# Antibody Fv mutations against a rosid pentatricopeptide repeat protein

Target, a pentatricopeptide repeat-containing protein from rosids (possibly one domain of it): MSDKNVLTWTAMVTGLAIHGRGKEAIRLLDLMRVCDVKPNAVTFSSLFSACCHAGLVEEGLGLFDNMKSKWDLEPNIQHYGCIVDLLGRAGHLNEAYEFIMGMPVKPDAILWRSLLSACNVHEDVVMVRRWGRSSSSYSQS

Starting antibody Fv: VH: QVQLVQSGGGVVQPGRSLKLSCLASGYTFTYQWMNWVKQRPGRGLEWIGRIWPSINLIHYNQDFKDRFTISRDKSKNTLYLQMNSLRPEDTAVYYCARNRDDGLADWGQGTLVTVSS VL: DIQMTQSPSTLSASVGDRVTITCKASENIDYKLSWYQQKPGKAPKLLIYGADSLQTGVPSRFSGSGSGTDFTLTISSLQPDDFATYYCGQNYGPTGTFGQGTKVEVK

Here is the predicted structure of the unmutated complex.
């Protein structure tokens, strides 16, 4: 029964995320806690997506901060990618680059292309140059 | 204008604990990888770990993870290294350092810790 | 862990000499290698990042080259201020590591 509840709650978060209702999605997380339903990795991916679409930078960072401390969840590559996307959308391109450079999981080509796309929108020539050097592992194919 | 000012070192007996501090200024503290690096007398450099302060994301060298804890106070722009169960081989200079690209671009002045009976 | 091996451990040189220090990684680290200079009693100073990019304020006589596993720091014309210990460091793997150091001393 509780397993079905987490799927239902996560589907609701995802629905709010795709409609840009980020603050409501975050409030569902509080309701999940009150109802004794533990969020999972997919729940947090949806919450970060909701934050990205709604421009909720500090709220998204706070959710990431609490993943291990409040919910005993280890972030995965998708969660790190969500932070990069959040920073990029907010125009924090240097910070997104520096985050990728030191994160404990190897970035994939999709992550680097996301940052490059954000750089092109902001016309940051220095970041485009740095991206080309730091993402050399994808050039083998 | 980046400055990393370290404090908290000293002489301690084996088995005791010590907390080192690194006060940061001249940049946005919360949005940068900050590192701790150990250098034993006459020896090379050993990376201890790094933290991204805004989300408290910490990654450790496994050799240090059991006795050393990295933390920060965002309101004080201060990075910490808590060292527990100190041993004579922990006698070293400890540096805090800020990442930039692939390198540690800004370094604190170093804090000497001496562990002796 | 990615092991970093520097050669030589000690190098005697005169002012004006071309100095070459090598660093070998135990596995492919792409361009994620940095070079540091350290003088006695001082913190290390970043010279080169990204294998070949000169850090701001570092004299142009310093240069870096290489990729993958083999990297080189070159001082084109050694100056009195360049007698120091040099370290390479990598930030490719989950655990950062440094070479054991190369001491450049007066011949």
């Amino acid at each position: 029964m509780s397993d079905k509840n987490v799927l239902t709650w996560t589907a609701m978060v995802t629905g709010l995320a795709i409609h840009g209702r980020g603050k409501e999605a975050i409030r569902l997380l509080d309701l999940m806690r009150v109802c004794d339903v533990k969020p999972n990795a997919v729940t947090f991916s949806s919450l970060f997506s909701a934050c990205c679409h709604a421009g909720l930078v500090e709220e998204g960072l706070g959710l990431f901060d609490n993943m291990k401390s409040k919910w005993d969840l280890e972030p995965n590559i998708q969660h790190y990618g969500c932070i990069v996307d959040l920073l990029g959308r907010a125009g924090h391109l240097n910070e997104a680059y520096e985050f990728i450079m030191g994160m404990p999981v190897k970035p994939d080509a999709i992550l680097w292309r996301s940052l490059l796309s954000a750089c092109n929108v902001h016309e940051d020539v220095v970041m485009v140059r740095r991206w080309g050097r730091s993402s050399s592992s994808y050039s083998q194919s | 204008q980046v400055q990393l000012v370290q404090s908290g070192g000293g002489v301690v007996q084996p088995g005791r604990s010590l907390k080192l501090s690194c006060l940061a200024s001249g940049y946005t503290f919360t949005y940068q990888w900050m590192n701790w690096v150990k250098q034993r007398p006459g020896r090379g450099l050993e990376w201890i770990g790094r933290i991204w302060p805004s989300i408290n994301l910490i990654h450790y060298n496994q050799d240090f993870k059991d006795r050393f804890t990295i933390s920060r106070d965002k309101s004080k722009n201060t990075l910490y290294l808590q060292m527990n169960s100190l041993r004579p081989e922990d006698t070293a200079v400890y540096y805090c350092a800020r990442n930039r690209d692939d390198g540690l671009a800004d370094w604190g002045q170093g804090t000497l810790v001496t562990v002796s009976s | 862990d990615i092991q970093m091996t520097q050669s030589p451990s000690t190098l005697s040189a005169s002012v004006g000499d071309r100095v070459t220090i090598t660093c070998k990684a135990s596995e492919n680290i792409d361009y994620k290698l940095s070079w540091y200079q350290q003088k006695p009693g001082k913190a290390p100073k970043l010279l080169i990042y990204g294998a070949d990019s000169l850090q701001t304020g570092v004299p142009s006589r310093f240069s870096g080259s290489g990729s993958g596993t083999d990297f080189t720091l070159t001082i084109s014309s050694l100056q009195p201020d360049d007698f120091a210990t040099y370290y390479c460091g990598q930030n490719y793997g989950p655990t950062g590591t440094f070479g054991q150091g190369t001491k450049v001393e007066v011949k």

The site is mostly helical. The target's Leu61, Phe64, Leu87 and Phe99 form a hydrophobic patch, with acidic Glu58, Asp65, Glu95 and Glu98 around it. Another part of the site presents Arg130 and Arg133. The heavy chain covers the patch and its acidic rim, while the light chain meets target Met101 and Arg133.

All structures and binding effects here are computed, not measured, and may be mistaken. Residues are numbered sequentially along each chain. Each mutant is built on and compared with the reference, the best design up to that point.

## Light-chain Tyr31Glu

Light-chain Tyr31Glu leaves the prediction essentially unchanged. The CDR-L1 tyrosine lies against target Arg133. Glutamate could in principle pair with that arginine, but it only grazes Arg133 and Ser134 and forms no salt bridge. The tyrosine stays.

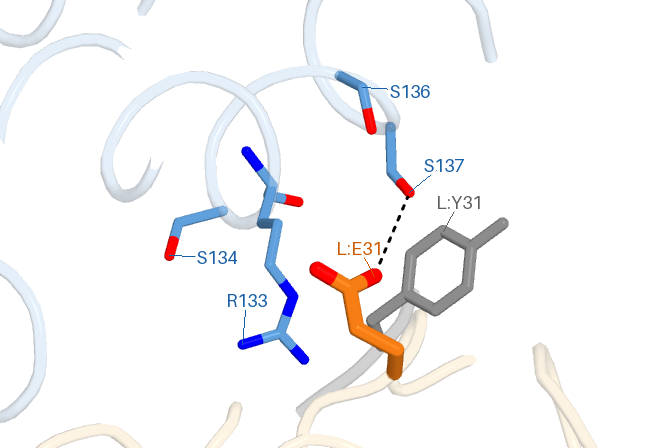
Light-chain Tyr31Glu near target Arg133, Ser134, Ser136 and Ser137, with the old side chain gray, the new one orange and target residues blue. These views use one predicted model apiece and draw its polar contacts as dashes; the text counts only contacts that most of the models share.

## Heavy-chain Tyr31Trp

Heavy-chain Tyr31Trp ranks about level with the reference. In CDR-H1, tyrosine hydrogen-bonds to target Glu58 and rests on Leu61 and Glu95. Tryptophan gives up the hydrogen bond but also covers Val57, Leu87 and His92. The extra packing may just offset the loss, and the mutation is not kept.

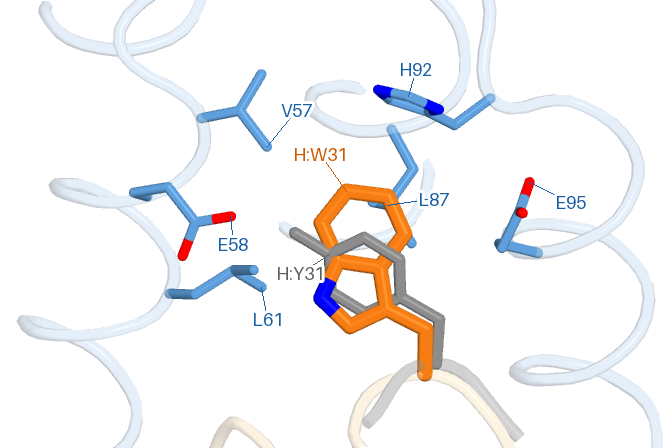
Heavy-chain Tyr31Trp with target Val57, Glu58, Leu61, Leu87, His92 and Glu95.

## Heavy-chain Ser54Ala

Heavy-chain Ser54Ala is expected to help. The CDR-H2 serine only brushes target Leu61 and Asp65, and alanine only brushes Asp65, so the contacts do not explain the gain. Removing a hydroxyl beside a hydrophobic patch may lower the cost of shedding water. This mutant becomes the reference.

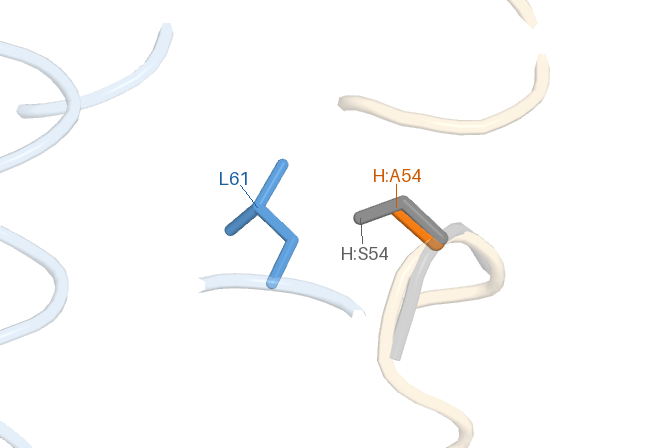
Heavy-chain Ser54Ala beside target Leu61.

## Heavy-chain Asn56Asp

Heavy-chain Asn56Asp is computed to be unfavorable. The neutral CDR-H2 asparagine makes marginal contact with target Asp65. Aspartate has nearly the same shape but brings a negative charge close to that carboxylate, making repulsion the likely cause. Asn56 is retained.

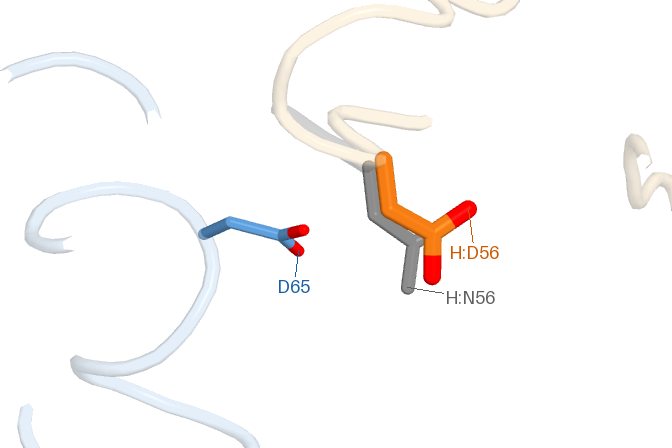
Heavy-chain Asn56Asp beside target Asp65.

## Heavy-chain Leu57Asn

Heavy-chain Leu57Asn comes out behind in the prediction. This CDR-H2 leucine nestles against target Phe64, Tyr80 and Phe99. Asparagine trades that packing for a hydrogen bond to Tyr80, apparently a poor exchange among aromatic rings. Leucine stays.

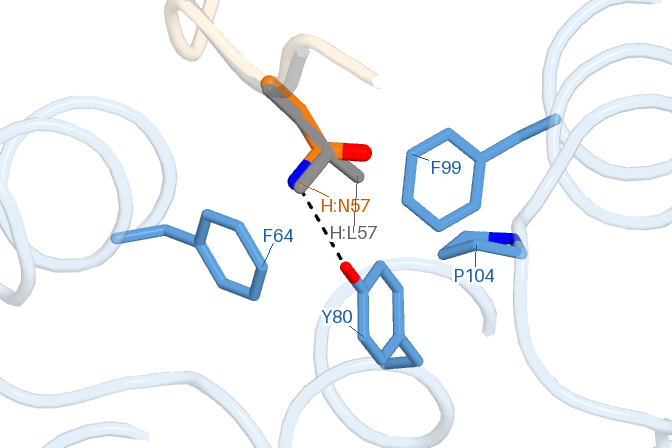
Heavy-chain Leu57Asn with target Phe64, Tyr80, Phe99 and Pro104.

## Heavy-chain Tyr31Arg

Heavy-chain Tyr31Arg ranks far better. Where tyrosine offers a hydrogen bond to target Glu58, arginine forms salt bridges with both Glu58 and Glu95 while still packing against Leu61 and Glu95. A long, positive side chain seems well matched to these two acids.

The pose also shifts, which may contribute. Heavy-chain Trp52 gains contact with target Leu61 and Ile83. Heavy-chain Trp33 settles against target Glu98, losing its packing on Phe99 and Met103 and its hydrogen bond to the Phe99 backbone. The new reference carries Arg31 along with Ala54.

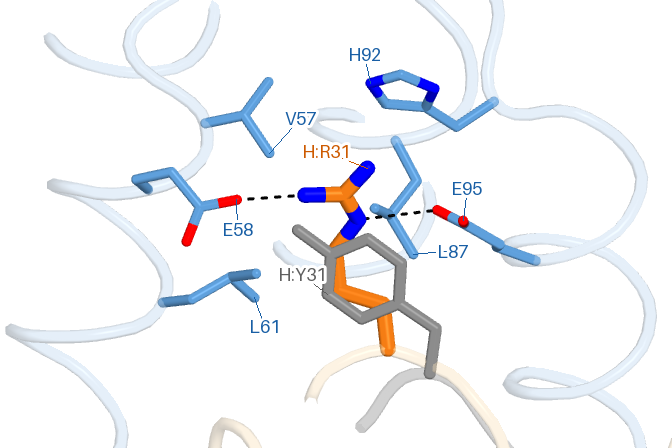
Heavy-chain Tyr31Arg with target Val57, Glu58, Leu61, Leu87, His92 and Glu95.

## Light-chain Gly50Asn

Light-chain Gly50Asn makes little difference to the prediction. The CDR-L2 glycine hydrogen-bonds through its backbone to target Arg133. Asparagine loses that bond and only skims Arg130 and Arg133, which suggests the bond is not decisive. Glycine is retained.

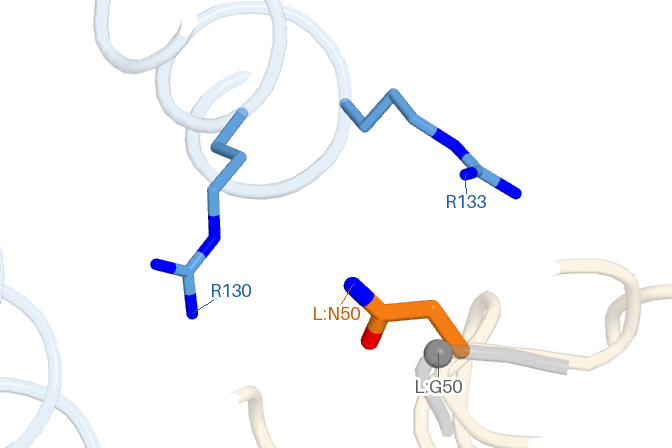
Light-chain Gly50Asn near target Arg130 and Arg133.

## Heavy-chain Ile55Tyr

Heavy-chain Ile55Tyr is expected to hurt badly. The CDR-H2 isoleucine fits against target Leu61, Phe64 and Phe99. With tyrosine, the complex cannot be modelled reliably, so the new contacts are unknown. A longer ring with a polar tip may simply not fit there. Ile55 stays.

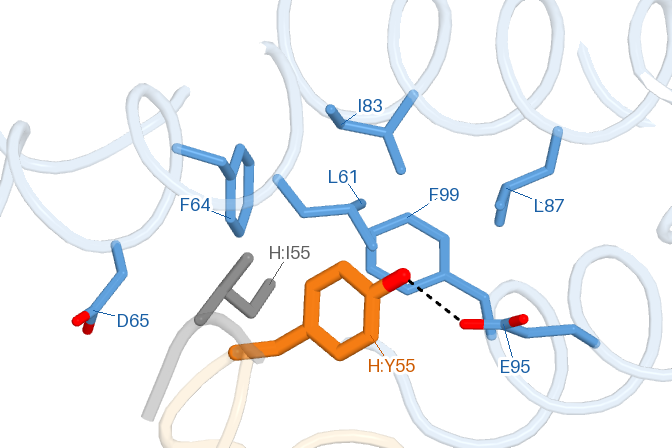
Heavy-chain Ile55Tyr with target Leu61, Phe64, Asp65, Ile83, Leu87, Glu95 and Phe99.

## Heavy-chain Leu57Ile and Asp101Ser

Together, heavy-chain Leu57Ile and Asp101Ser rank worse. Leu57 now lies against target Phe99 and Pro104, whereas isoleucine touches Phe64, Tyr80 and Pro104. In CDR-H3, serine keeps the backbone hydrogen bond to target Glu98 and removes the like-charge contact with it, but forfeits the aspartate's salt bridge to Arg130.

Elsewhere, heavy-chain Trp33 returns to target Phe99 and Met103, heavy-chain Trp52 leaves target Leu61 and Ile83, and heavy-chain His59 loses its hydrogen bond to the target Gly102 backbone. The decline cannot be assigned to either mutation, and neither is kept.

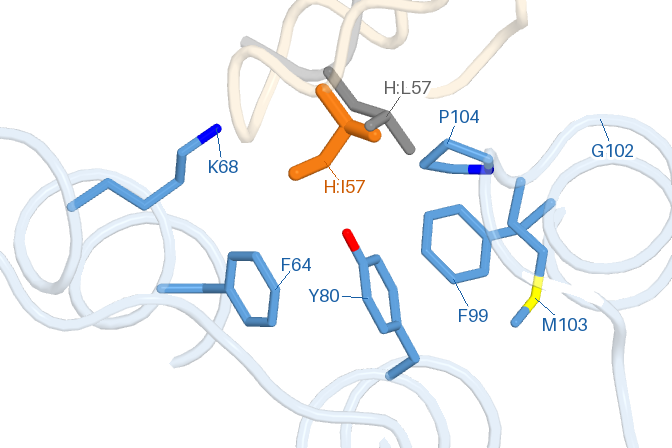
Heavy-chain Leu57Ile with target Phe64, Lys68, Tyr80, Phe99, Gly102, Met103 and Pro104.

## Heavy-chain Trp52Phe and light-chain Asp30Ser

Heavy-chain Trp52Phe with light-chain Asp30Ser is computed to be unfavorable. The CDR-H2 tryptophan spans target Leu61, Ile83, Leu87 and Phe99, while the smaller phenylalanine reaches only Phe99. In CDR-L1, serine loses the aspartate's hydrogen bond to target Ser137. Heavy-chain Trp33 again moves toward target Phe99 and Met103, and heavy-chain His59 again loses its hydrogen bond. Reduced coverage of the patch is a plausible cause, though either mutation could be responsible. Both are dropped.

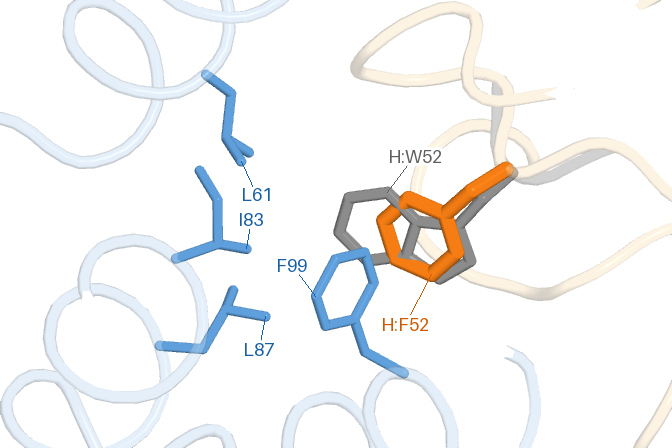
Heavy-chain Trp52Phe with target Leu61, Ile83, Leu87 and Phe99.

## Light-chain Tyr31Phe

Light-chain Tyr31Phe is computed to be about neutral. Phenylalanine rests on target Arg133 as tyrosine does, so the hydroxyl appears dispensable. Given the similar result with glutamate, even the ring seems to matter little. The reference is unchanged.

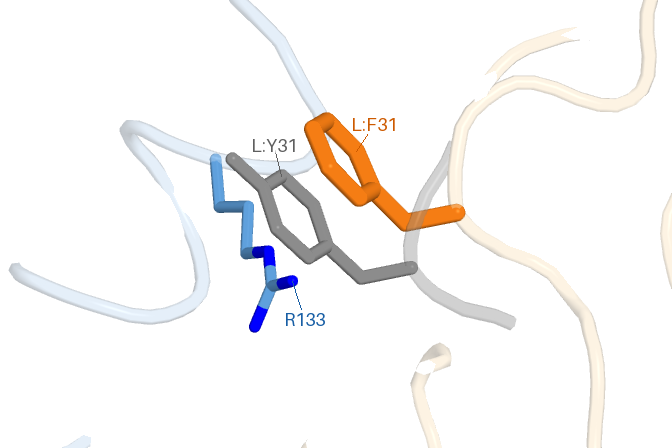
Light-chain Tyr31Phe beside target Arg133.

## Heavy-chain Trp52Arg and light-chain Tyr31Asp

Heavy-chain Trp52Arg with light-chain Tyr31Asp falls far behind in the prediction. The pair removes the tryptophan from target Leu61, Ile83, Leu87 and Phe99 and the tyrosine from Arg133, and no dependable binding pose emerges. Since light-chain position 31 tolerates glutamate, placing arginine on the hydrophobic patch is the likelier problem, although it is not tested alone. Neither mutation is kept.

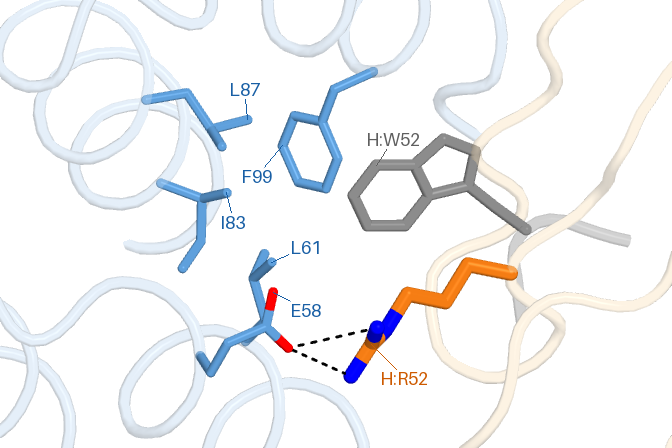
Heavy-chain Trp52Arg with target Glu58, Leu61, Ile83, Leu87 and Phe99.

## Heavy-chain Asn99Leu and Asp101Tyr

Heavy-chain Asn99Leu and Asp101Tyr, both in CDR-H3, come out ahead in the prediction. Position 99 makes only slight contact with target Glu98 before and after. At 101, tyrosine gives up the salt bridge to target Arg130 but packs against Arg130 and Asn94. It keeps the backbone hydrogen bond to Glu98 without placing a negative charge beside it.

Serine also removes that charge but adds no packing, so the ring may matter. However, both substitutions come with a second mutation, and the credit cannot be divided. Leu99 and Tyr101 both join the reference.

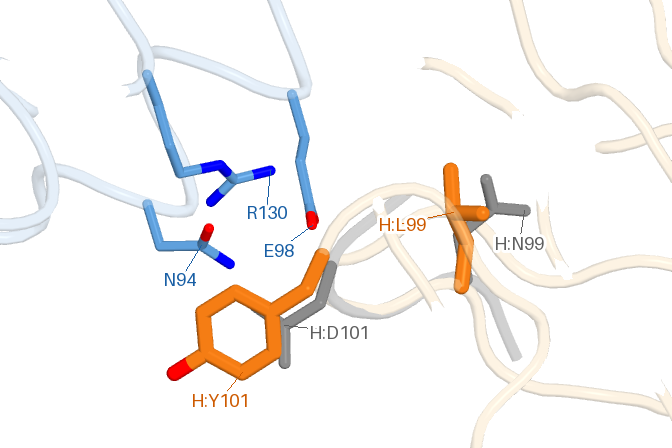
Heavy-chain Asp101Tyr and Asn99Leu with target Asn94, Glu98 and Arg130.

## Light-chain Tyr92Arg

Light-chain Tyr92Arg neither improves nor worsens the ranking appreciably. The CDR-L3 tyrosine leans on target Tyr138, whereas arginine only grazes Met101. The aromatic contact seems to contribute little. Tyr92 stays.

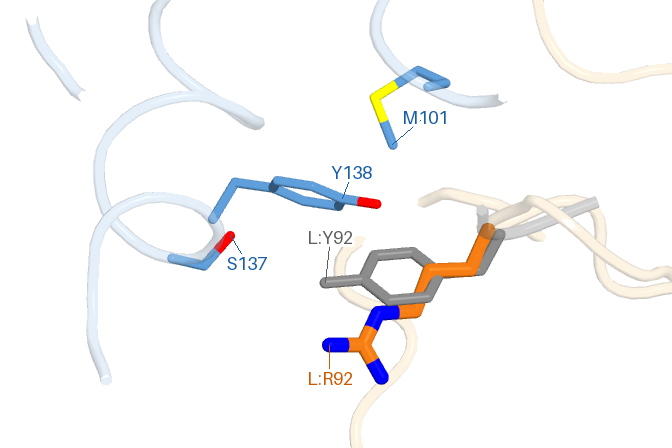
Light-chain Tyr92Arg near target Met101, Ser137 and Tyr138.

## Heavy-chain Arg31Asn

Heavy-chain Arg31Asn ranks far worse. In the reference, arginine bridges target Glu58 and Glu95, hydrogen-bonds to His92 and packs against Leu61. The short, neutral asparagine only packs against Leu87 and Glu95. Heavy-chain Trp52 also slides from target Leu61 and Leu87 toward Glu95 and Glu98. Together with the tyrosine and tryptophan results, this points to positive charge and reach as the useful properties here. Arg31 is retained.

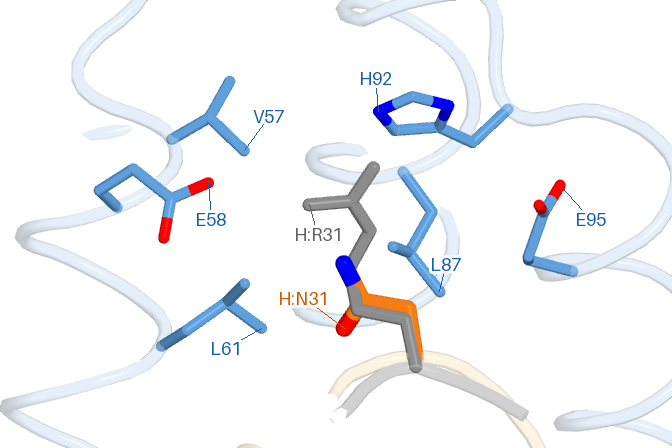
Heavy-chain Arg31Asn with target Val57, Glu58, Leu61, Leu87, His92 and Glu95.

## Final design

The best design carries heavy-chain Tyr31Arg, Ser54Ala, Asn99Leu and Asp101Tyr with the original light chain. It ranks far better than the start, and its interface is predicted with confidence.

Final sequence: VH: QVQLVQSGGGVVQPGRSLKLSCLASGYTFTRQWMNWVKQRPGRGLEWIGRIWPAINLIHYNQDFKDRFTISRDKSKNTLYLQMNSLRPEDTAVYYCARLRYDGLADWGQGTLVTVSS VL: DIQMTQSPSTLSASVGDRVTITCKASENIDYKLSWYQQKPGKAPKLLIYGADSLQTGVPSRFSGSGSGTDFTLTISSLQPDDFATYYCGQNYGPTGTFGQGTKVEVK

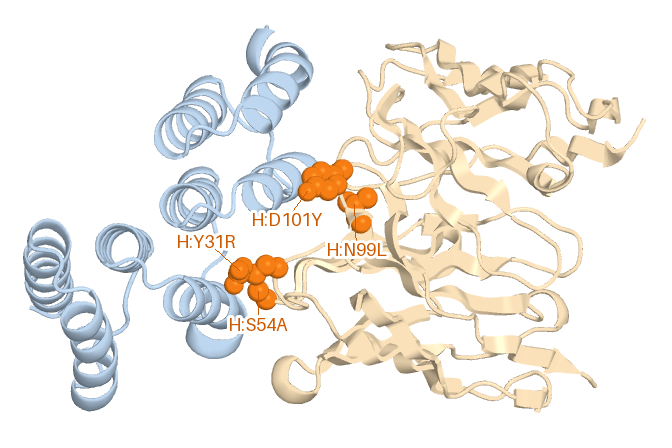
The final complex, with the target pale blue, the antibody pale orange and side chains that differ from the start shown as orange spheres.

## What the target wants

The predictions favor a long, positive side chain at heavy-chain 31, reaching target Glu58 and Glu95. Beside it, they favor close hydrophobic packing on target Leu61, Phe64, Leu87 and Phe99, supplied by heavy-chain Trp52, Ile55 and Leu57, with a small alanine at 54. In CDR-H3 they favor Leu99 and Tyr101 as a pair, with the ring against target Asn94 and Arg130.

In the final model, heavy-chain Arg72 and Lys74 also pair with target Asp65, heavy-chain Asp102 with target Arg130, and light-chain Asp52 with target Arg133, though none of these is tested by mutation. Light-chain positions 31, 50 and 92 tolerate the single changes tried, with no predicted gain.

The predictions argue against negative charge near target Asp65, and against asparagine at heavy-chain 31 or 57 and tyrosine at 55. Less certainly, they also disfavor a smaller or charged residue in place of heavy-chain Trp52.